Researcher: Which surface of the target, the transcriptional regulator WhiB from Pseudonocardiaceae, does this 78-residue minibinder cover?
Target: MPAPESLHYGRLDAAGRFAEADPHQLHRQVESTVERGCRDAAPEEFFPADGTRFSREALLEERDRIDTLCRSCPVREECLAAALLRGEIYGGWGGLTQPDYQVVQRLWRQRKSDRAA
Starting binder: METVRRDYKLKDKEVQVDIHRNKDGVRLAIIILDEDGDVVGFTKRTKDPNHDFSLEDIVKELAELLDVDEVELEEINQ

Modelled complex:
């Protein structure tokens, strides 16, 4: 999908299916899944180093790298939702680079604020 | 623990700045979005917890990320 809002809104909508889930239970579900491509990845694979600068080209490469780790993961949506429910504000979760996750996280918080109002 | 979010307009782009402060440090994240809402730039820095990221610091980071001499920011709603 070339439209950028499709990536973030698509991931947001998928995570929304878990909006009322227990975040600890979702986390345990993710951790118990052996088919995760990320289970052997170093933590640095999902947290860009201090001082990182991604131009558009570097960002596309980072998306591809993360996609290689996560695109076939059976709990990719659960991983994203658990991170959102925990209030994670940094790092890549659910097949998203850190900047993509932060965009989704802002949209997630906006939806929660709108419902609370 | 404190999170501050500021948004800016840079020509046809939006700049989202998050500053998260806790006892261990202060983290700056800058995300540049194009007109379609796609990410076209990202940078992050972590400093000692008492560091105060100024608008001038943010402008400098953006200029380096965009490889230009200077940028003009217009603040949007917080």

Modeller: It covers the target's loop and strand from Pro48 to Arg56, the helix face from Gln98 to Arg109, and nearby Ile89 and Tyr90. The binder's fourth strand pairs with the target's strand, and the rest of its sheet reaches the helix. All structures and binding outcomes here are computed, not measured.

Researcher: The first round changes the binder's isoleucine 31 to leucine, phenylalanine 42 to isoleucine and glutamate 64 to aspartate. What is the impact on binding?

Modeller: Strongly negative, the prediction says. Phe42 nestles among the target's Pro48, Phe54, Gln98 and Pro99, whereas Ile42 meets Gly51 and Arg53 in a shifted pose. Leu31 keeps its partners and Asp64 its salt bridge, so losing the ring is a plausible cause. The starting design stays.

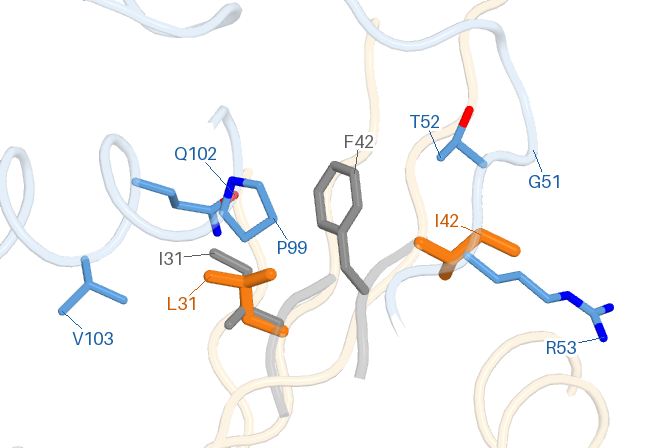
Phenylalanine 42 to isoleucine and isoleucine 31 to leucine near target Gly51, Arg53 and Pro99, with the old binder overlaid on the new pose: old side chains gray, new orange, target blue. In every panel, a dashed line is a polar contact in that particular model; the text counts only contacts that most of the models share.

Researcher: Rate glutamate 14 to leucine, glutamine 16 to leucine and lysine 44 to leucine: helps, hurts or neutral?

Modeller: Predicted to help, making this the best design so far, and all three carry forward. Leu14 only grazes the target. Leu16 gives up a hydrogen bond to target Arg106 but still lies against it. Leu44 loses lysine's hydrogen bond to the target's Pro48 backbone, yet keeps touching that residue and preserves the strand pairing. Nonpolar side chains may suit these spots, though their separate effects are unknown.

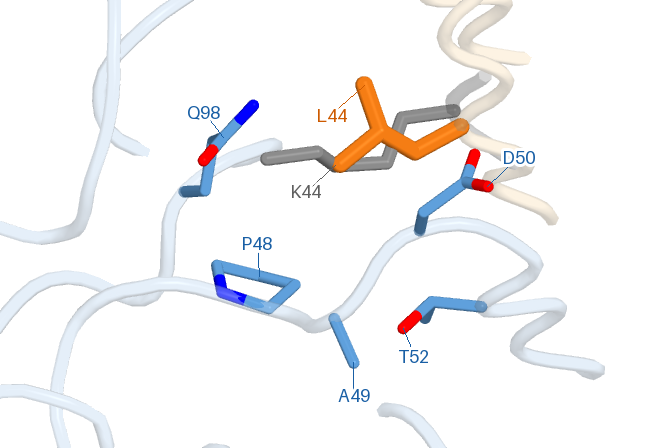
Lysine 44 to leucine beside target Pro48 and Thr52.

Researcher: Do arginine 5 to isoleucine, valine 39 to alanine and leucine 44 to valine reduce binding?

Modeller: Yes, predicted binding falls, so we keep the previous design. Ile5 loses arginine's hydrogen bond to target Gln105, Ala39 no longer reaches target Leu59, and Val44 leaves target Pro48. Backbone bonds at 39 and 44 survive, suggesting that side-chain reach matters too.

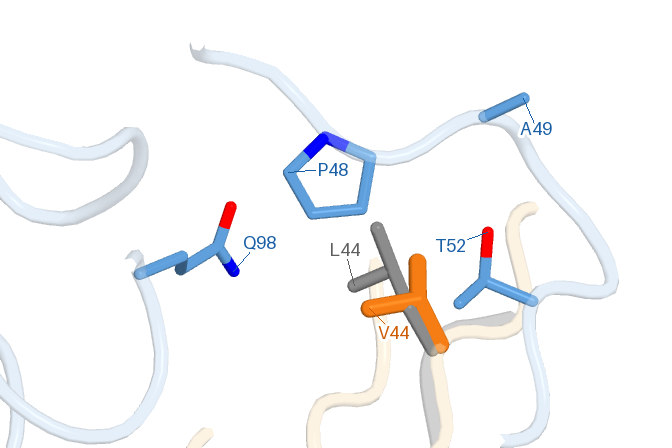
Leucine 44 to valine near target Pro48 and Thr52.

Researcher: Where do arginine 27 to isoleucine, aspartate 36 to tyrosine and phenylalanine 42 to tryptophan stand against the best design so far?

Modeller: Behind it in the predictions. Ile27 still touches target Tyr90, Tyr36 adds a backbone bond to target Ala3, and Trp42 keeps phenylalanine's partners while hydrogen bonding to target Gln102. However, binder Ile31 loses target Pro99, so the larger ring may disturb its neighbours.

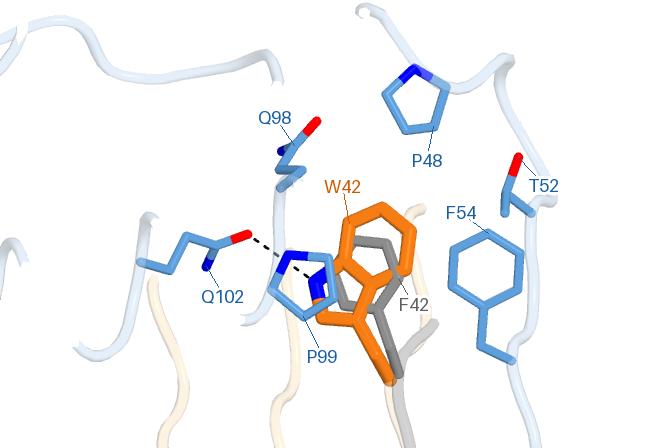
Phenylalanine 42 to tryptophan among target Phe54, Pro99 and Gln102.

Researcher: How do isoleucine 31 to glycine, glycine 37 to alanine and valine 39 to glutamine alter the interaction?

Modeller: It is expected to weaken greatly, and no reliable complex emerges. Ile31 normally covers target Pro99 and Gln102, Val39 touches target Leu59, and Gly37 hardly contacts anything. Removing nonpolar surface or restricting the binder's loop could be responsible.

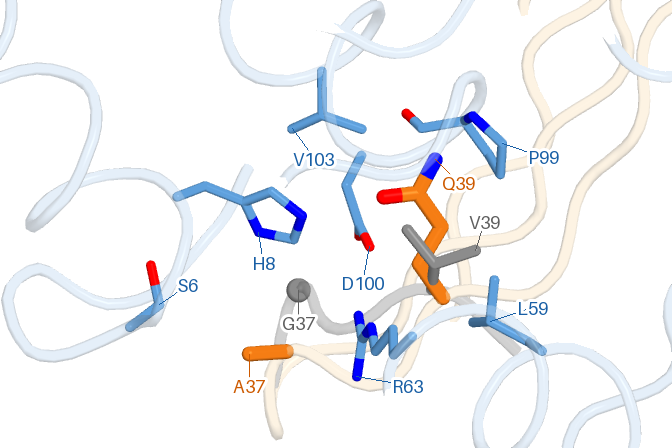
Valine 39 to glutamine and glycine 37 to alanine, overlaid on the earlier pose near target His8, Leu59 and Pro99.

Researcher: What impact do leucine 33 to isoleucine, aspartate 36 to glycine and glutamate 64 to tyrosine have?

Modeller: Very negative, most likely. These positions only brush the target beforehand. Ile33 now meets target Pro2 and Val103, Tyr64 meets target Arg53, and Gly36 makes no lasting contact. But the binder shifts, losing links to target Gln102, Arg63 and Arg56, which may outweigh the gains.

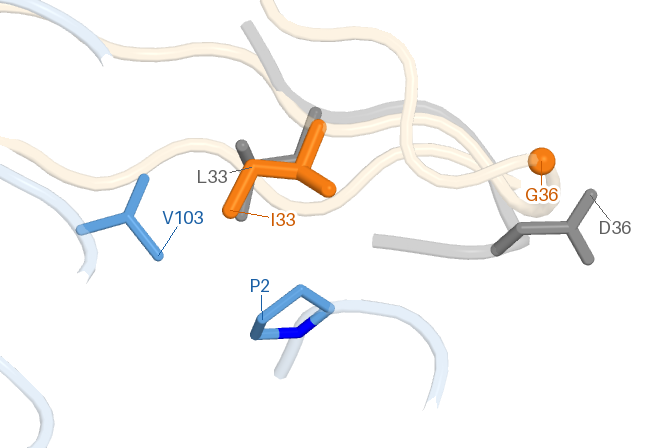
Leucine 33 to isoleucine and aspartate 36 to glycine near target Pro2 and Val103.

Researcher: How do you rate isoleucine 31 to phenylalanine, aspartate 36 to glutamate and glutamate 64 to aspartate?

Modeller: They hurt predicted binding badly. Phe31 leaves target Pro99 and reaches toward Val103 and Arg106, while binder Val17 loses its backbone bond to that arginine. Glu36 gains a backbone bond to target Ala3, and position 64 stays marginal. A ring may be too bulky at 31.

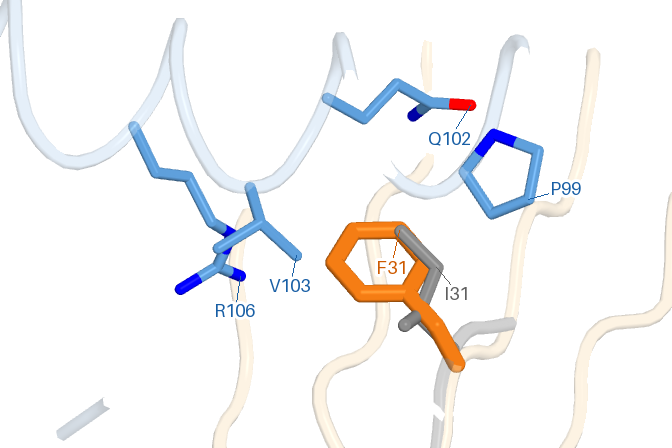
Isoleucine 31 to phenylalanine beside target Pro99, Val103 and Arg106.

Researcher: Is binding reduced by aspartate 36 to serine, phenylalanine 42 to asparagine and leucine 65 to tyrosine?

Modeller: Yes, in the model. Asn42 hydrogen bonds to target Gln98 but loses Pro48 and Thr52. Tyr65 stays against target Arg53 and adds a bond to the Phe54 backbone, while Ser36 remains peripheral. The polar gains apparently fail to replace the ring's broad contact.

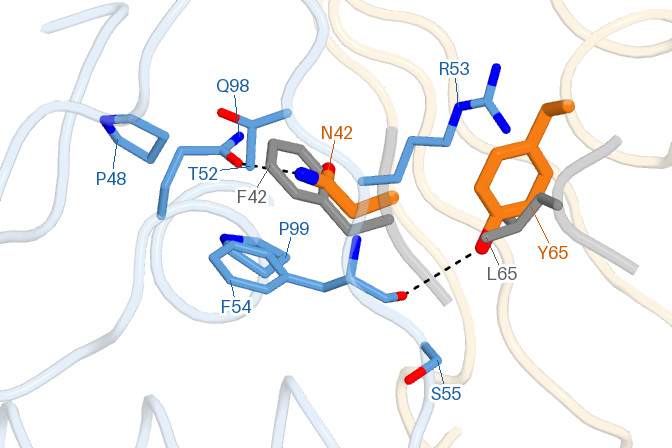
Phenylalanine 42 to asparagine and leucine 65 to tyrosine near target Arg53, Phe54 and Gln98.

Researcher: Where does the variant with arginine 5 to lysine, leucine 44 to phenylalanine and arginine 45 to leucine stand?

Modeller: About level in predicted binding, so it is not adopted. Phe44 holds target Pro48 and also reaches Tyr90. Lys5 loses the bond to target Gln105. Leu45 drops arginine's bonds to the target backbone but removes a positive charge near target Arg53. Gains and losses may cancel.

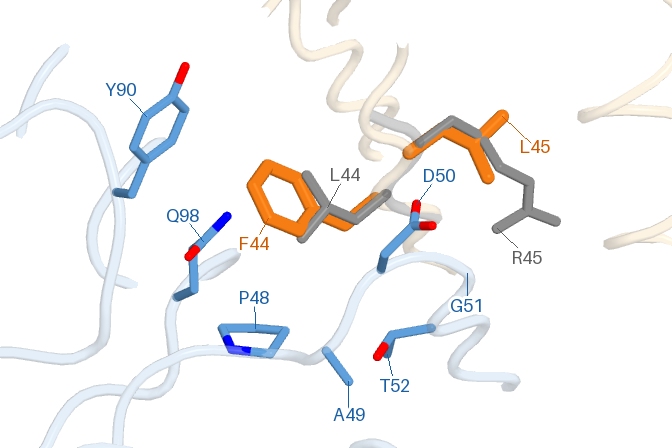
Leucine 44 to phenylalanine and arginine 45 to leucine near target Pro48, Gly51 and Tyr90.

Researcher: What do arginine 6 to aspartate, arginine 27 to alanine and leucine 44 to serine do to the interaction?

Modeller: They are predicted to diminish it. Position 6 only skims target Arg106 either way, and Ala27 still touches target Tyr90. Ser44 keeps the strand pairing but loses target Pro48, as valine does, again hinting that short side chains fall short here.

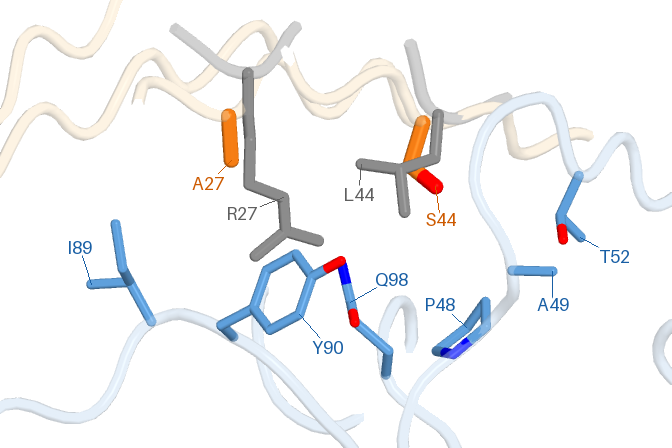
Leucine 44 to serine and arginine 27 to alanine near target Pro48 and Tyr90.

Researcher: How would you describe the impact of valine 40 to leucine, threonine 43 to glycine and leucine 44 to phenylalanine?

Modeller: Negligible, most likely, and the best design so far stays. Leu40 keeps the backbone bond to target Arg56 but loses the side-chain contact, and Gly43 loses threonine's bond to target Thr52. Phe44 again retains target Pro48, and binder Glu61 gains a salt bridge to target Arg53, perhaps compensating.

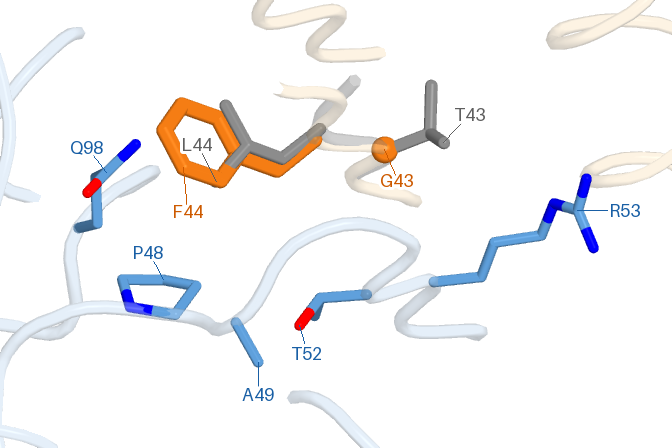
Leucine 44 to phenylalanine and threonine 43 to glycine near target Pro48, Thr52 and Arg53.

Researcher: Do phenylalanine 42 to aspartate, glutamate 64 to proline and leucine 65 to phenylalanine help or hurt?

Modeller: They hurt, by prediction. Asp42 loses the target's Pro48, Thr52 and Gln98, and strand pairing with target Phe54 and Arg56 breaks. Phe65 keeps target Arg53, while Pro64 has no lasting contact. Both a charge in the ring's place and a proline in the binder's helix could be costly.

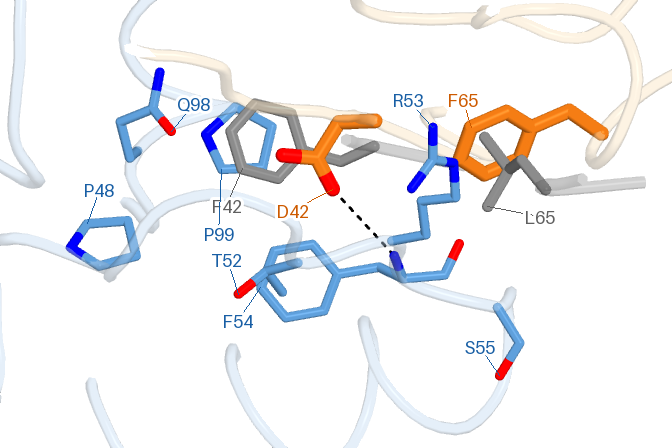
Phenylalanine 42 to aspartate and leucine 65 to phenylalanine near target Arg53, Phe54 and Pro99.

Researcher: Do aspartate 7 to glutamine, isoleucine 31 to tyrosine and valine 39 to arginine weaken binding?

Modeller: Yes, the predicted drop is large, and the binder finds no dependable placement. Gln7 lacks the charge that pairs with target Arg106, Tyr31 adds bulk where isoleucine meets target Pro99, and Arg39 brings positive charge near target Arg56. Any of these could contribute.

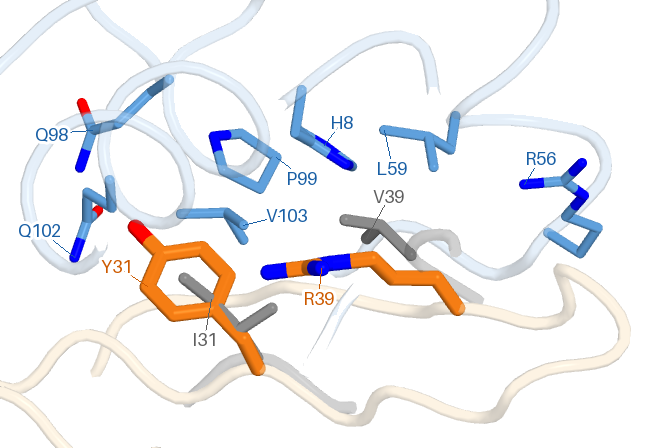
Valine 39 to arginine and isoleucine 31 to tyrosine, overlaid on the earlier pose near target Arg56, Leu59 and Pro99.

Researcher: How do arginine 5 to leucine, histidine 20 to aspartate and aspartate 38 to glutamate compare with the best design so far?

Modeller: They fall behind in the modelling. Leu5 keeps target Arg106 but loses Gln105 and Arg109. Asp20 keeps target Ile89 but loses Tyr90. Glu38 pairs with target Arg63 but no longer Arg56, suggesting that an acid's length matters as well as its charge.

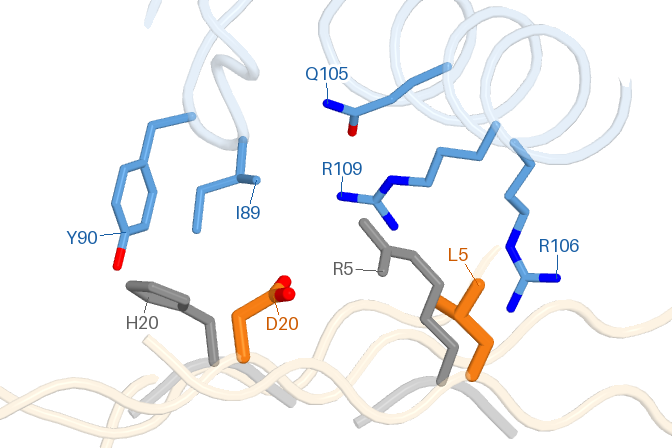
Arginine 5 to leucine and histidine 20 to aspartate near target Tyr90, Gln105 and Arg106.

Researcher: How does the interaction change with histidine 20 to glutamine, arginine 27 to leucine and leucine 44 to threonine?

Modeller: The computed interaction is diminished. Gln20 trades target Tyr90 for a hydrogen bond to Gln105, and Leu27 adds target Ile89. Thr44, however, loses target Pro48 and the backbone pairing with Thr52. Binder Phe42 also leaves Pro48, so that corner probably loosens.

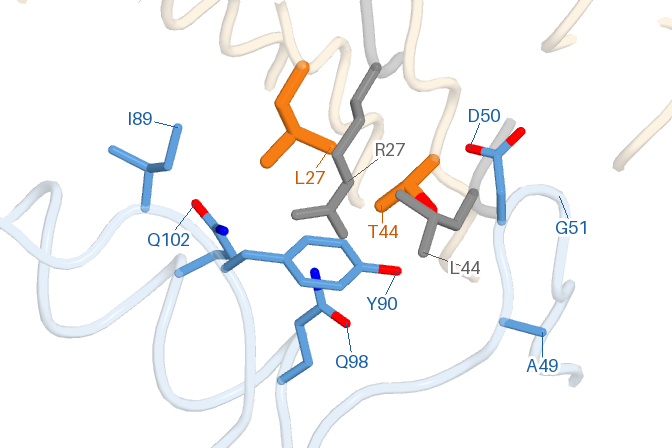
Leucine 44 to threonine and arginine 27 to leucine near target Gly51, Ile89 and Tyr90.

Researcher: What is the impact of valine 17 to serine, arginine 27 to tyrosine and valine 40 to alanine?

Modeller: Negative, most likely. Tyr27 adds hydrogen bonds to the target's Ile89 and Gln98, but the pose moves. Ser17 loses the backbone bond to target Arg106, and Ala40 loses the pairing with target Arg56. The new bonds seem not to repay those losses.

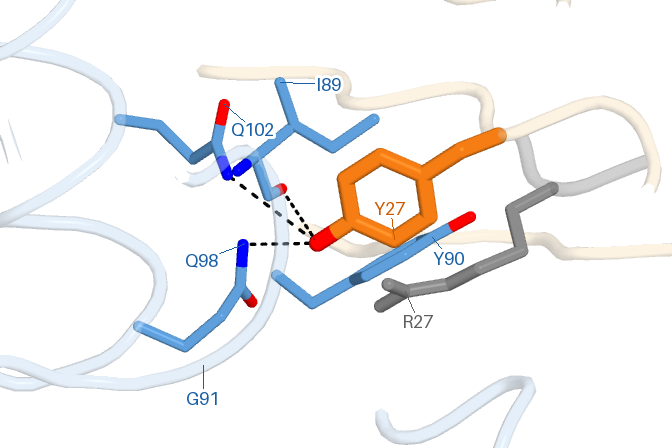
Arginine 27 to tyrosine among target Ile89, Tyr90 and Gln98.

Researcher: Rate isoleucine 31 to valine, threonine 46 to isoleucine and aspartate 52 to glutamate.

Modeller: Predicted to help, and all three are kept. Val31 retains target Pro99 and Gln102, Ile46 retains target Asp50, and binder position 52 stays off the interface. Binder Leu16 and Leu33 now rest against target Val103, and Val39 regains target Pro99, although contacts from binder His20 to Tyr90 and Val40 to Arg56 lapse. The smaller valine may let the sheet settle closer, but no variant tests it alone.

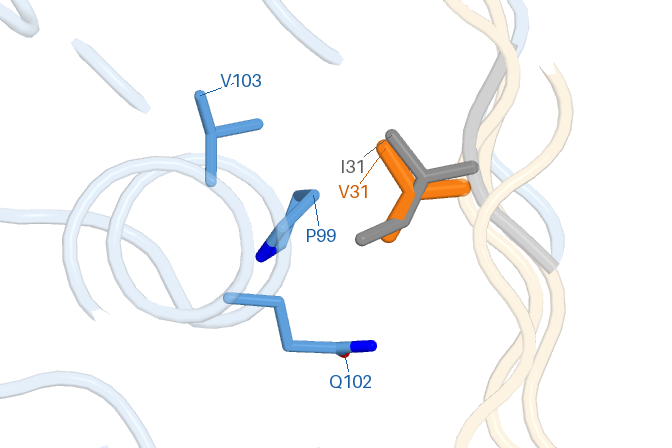
Isoleucine 31 to valine beside target Pro99, Gln102 and Val103.

Researcher: Which design is best overall?

Modeller: That one, with Leu14, Leu16, Val31, Leu44, Ile46 and Glu52. Its interface is confidently modelled, and it is predicted to bind far better than the start.
Final binder: METVRRDYKLKDKLVLVDIHRNKDGVRLAIVILDEDGDVVGFTLRIKDPNHEFSLEDIVKELAELLDVDEVELEEINQ

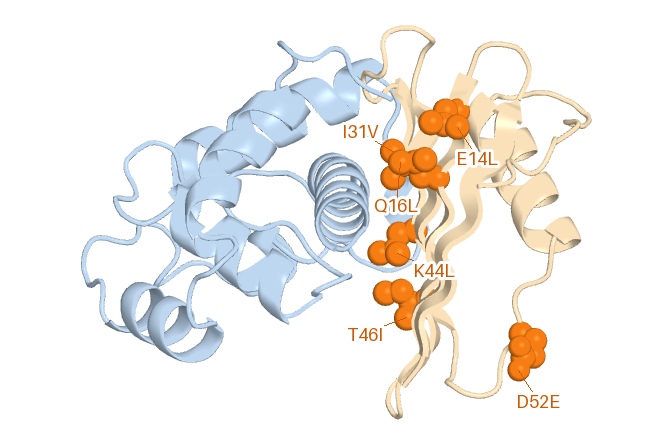
The final complex, with the target pale blue, the binder pale orange and side chains that differ from the start as orange spheres.

Researcher: What does this target want from a binder?

Modeller: The predictions favor a strand paired with the target's Gly51 to Arg56, carrying phenylalanine at binder position 42 and leucine or phenylalanine at 44 to reach target Pro48. Against the target's helices, they favor valine or isoleucine at 31, valine at 39 and leucine at 16. Around these, binder Asp7 and Asp18 pair with target Arg106, Asp38 with target Arg56 and Arg63, and Arg5 bonds to target Gln105.

They disfavor replacing Phe42 or Arg27, shortening 44, and putting glycine, leucine or a ring at 31, though every mutation comes with others, so these are inferences. Extra hydrogen bonds repeatedly fail to rescue designs that lose the existing fit.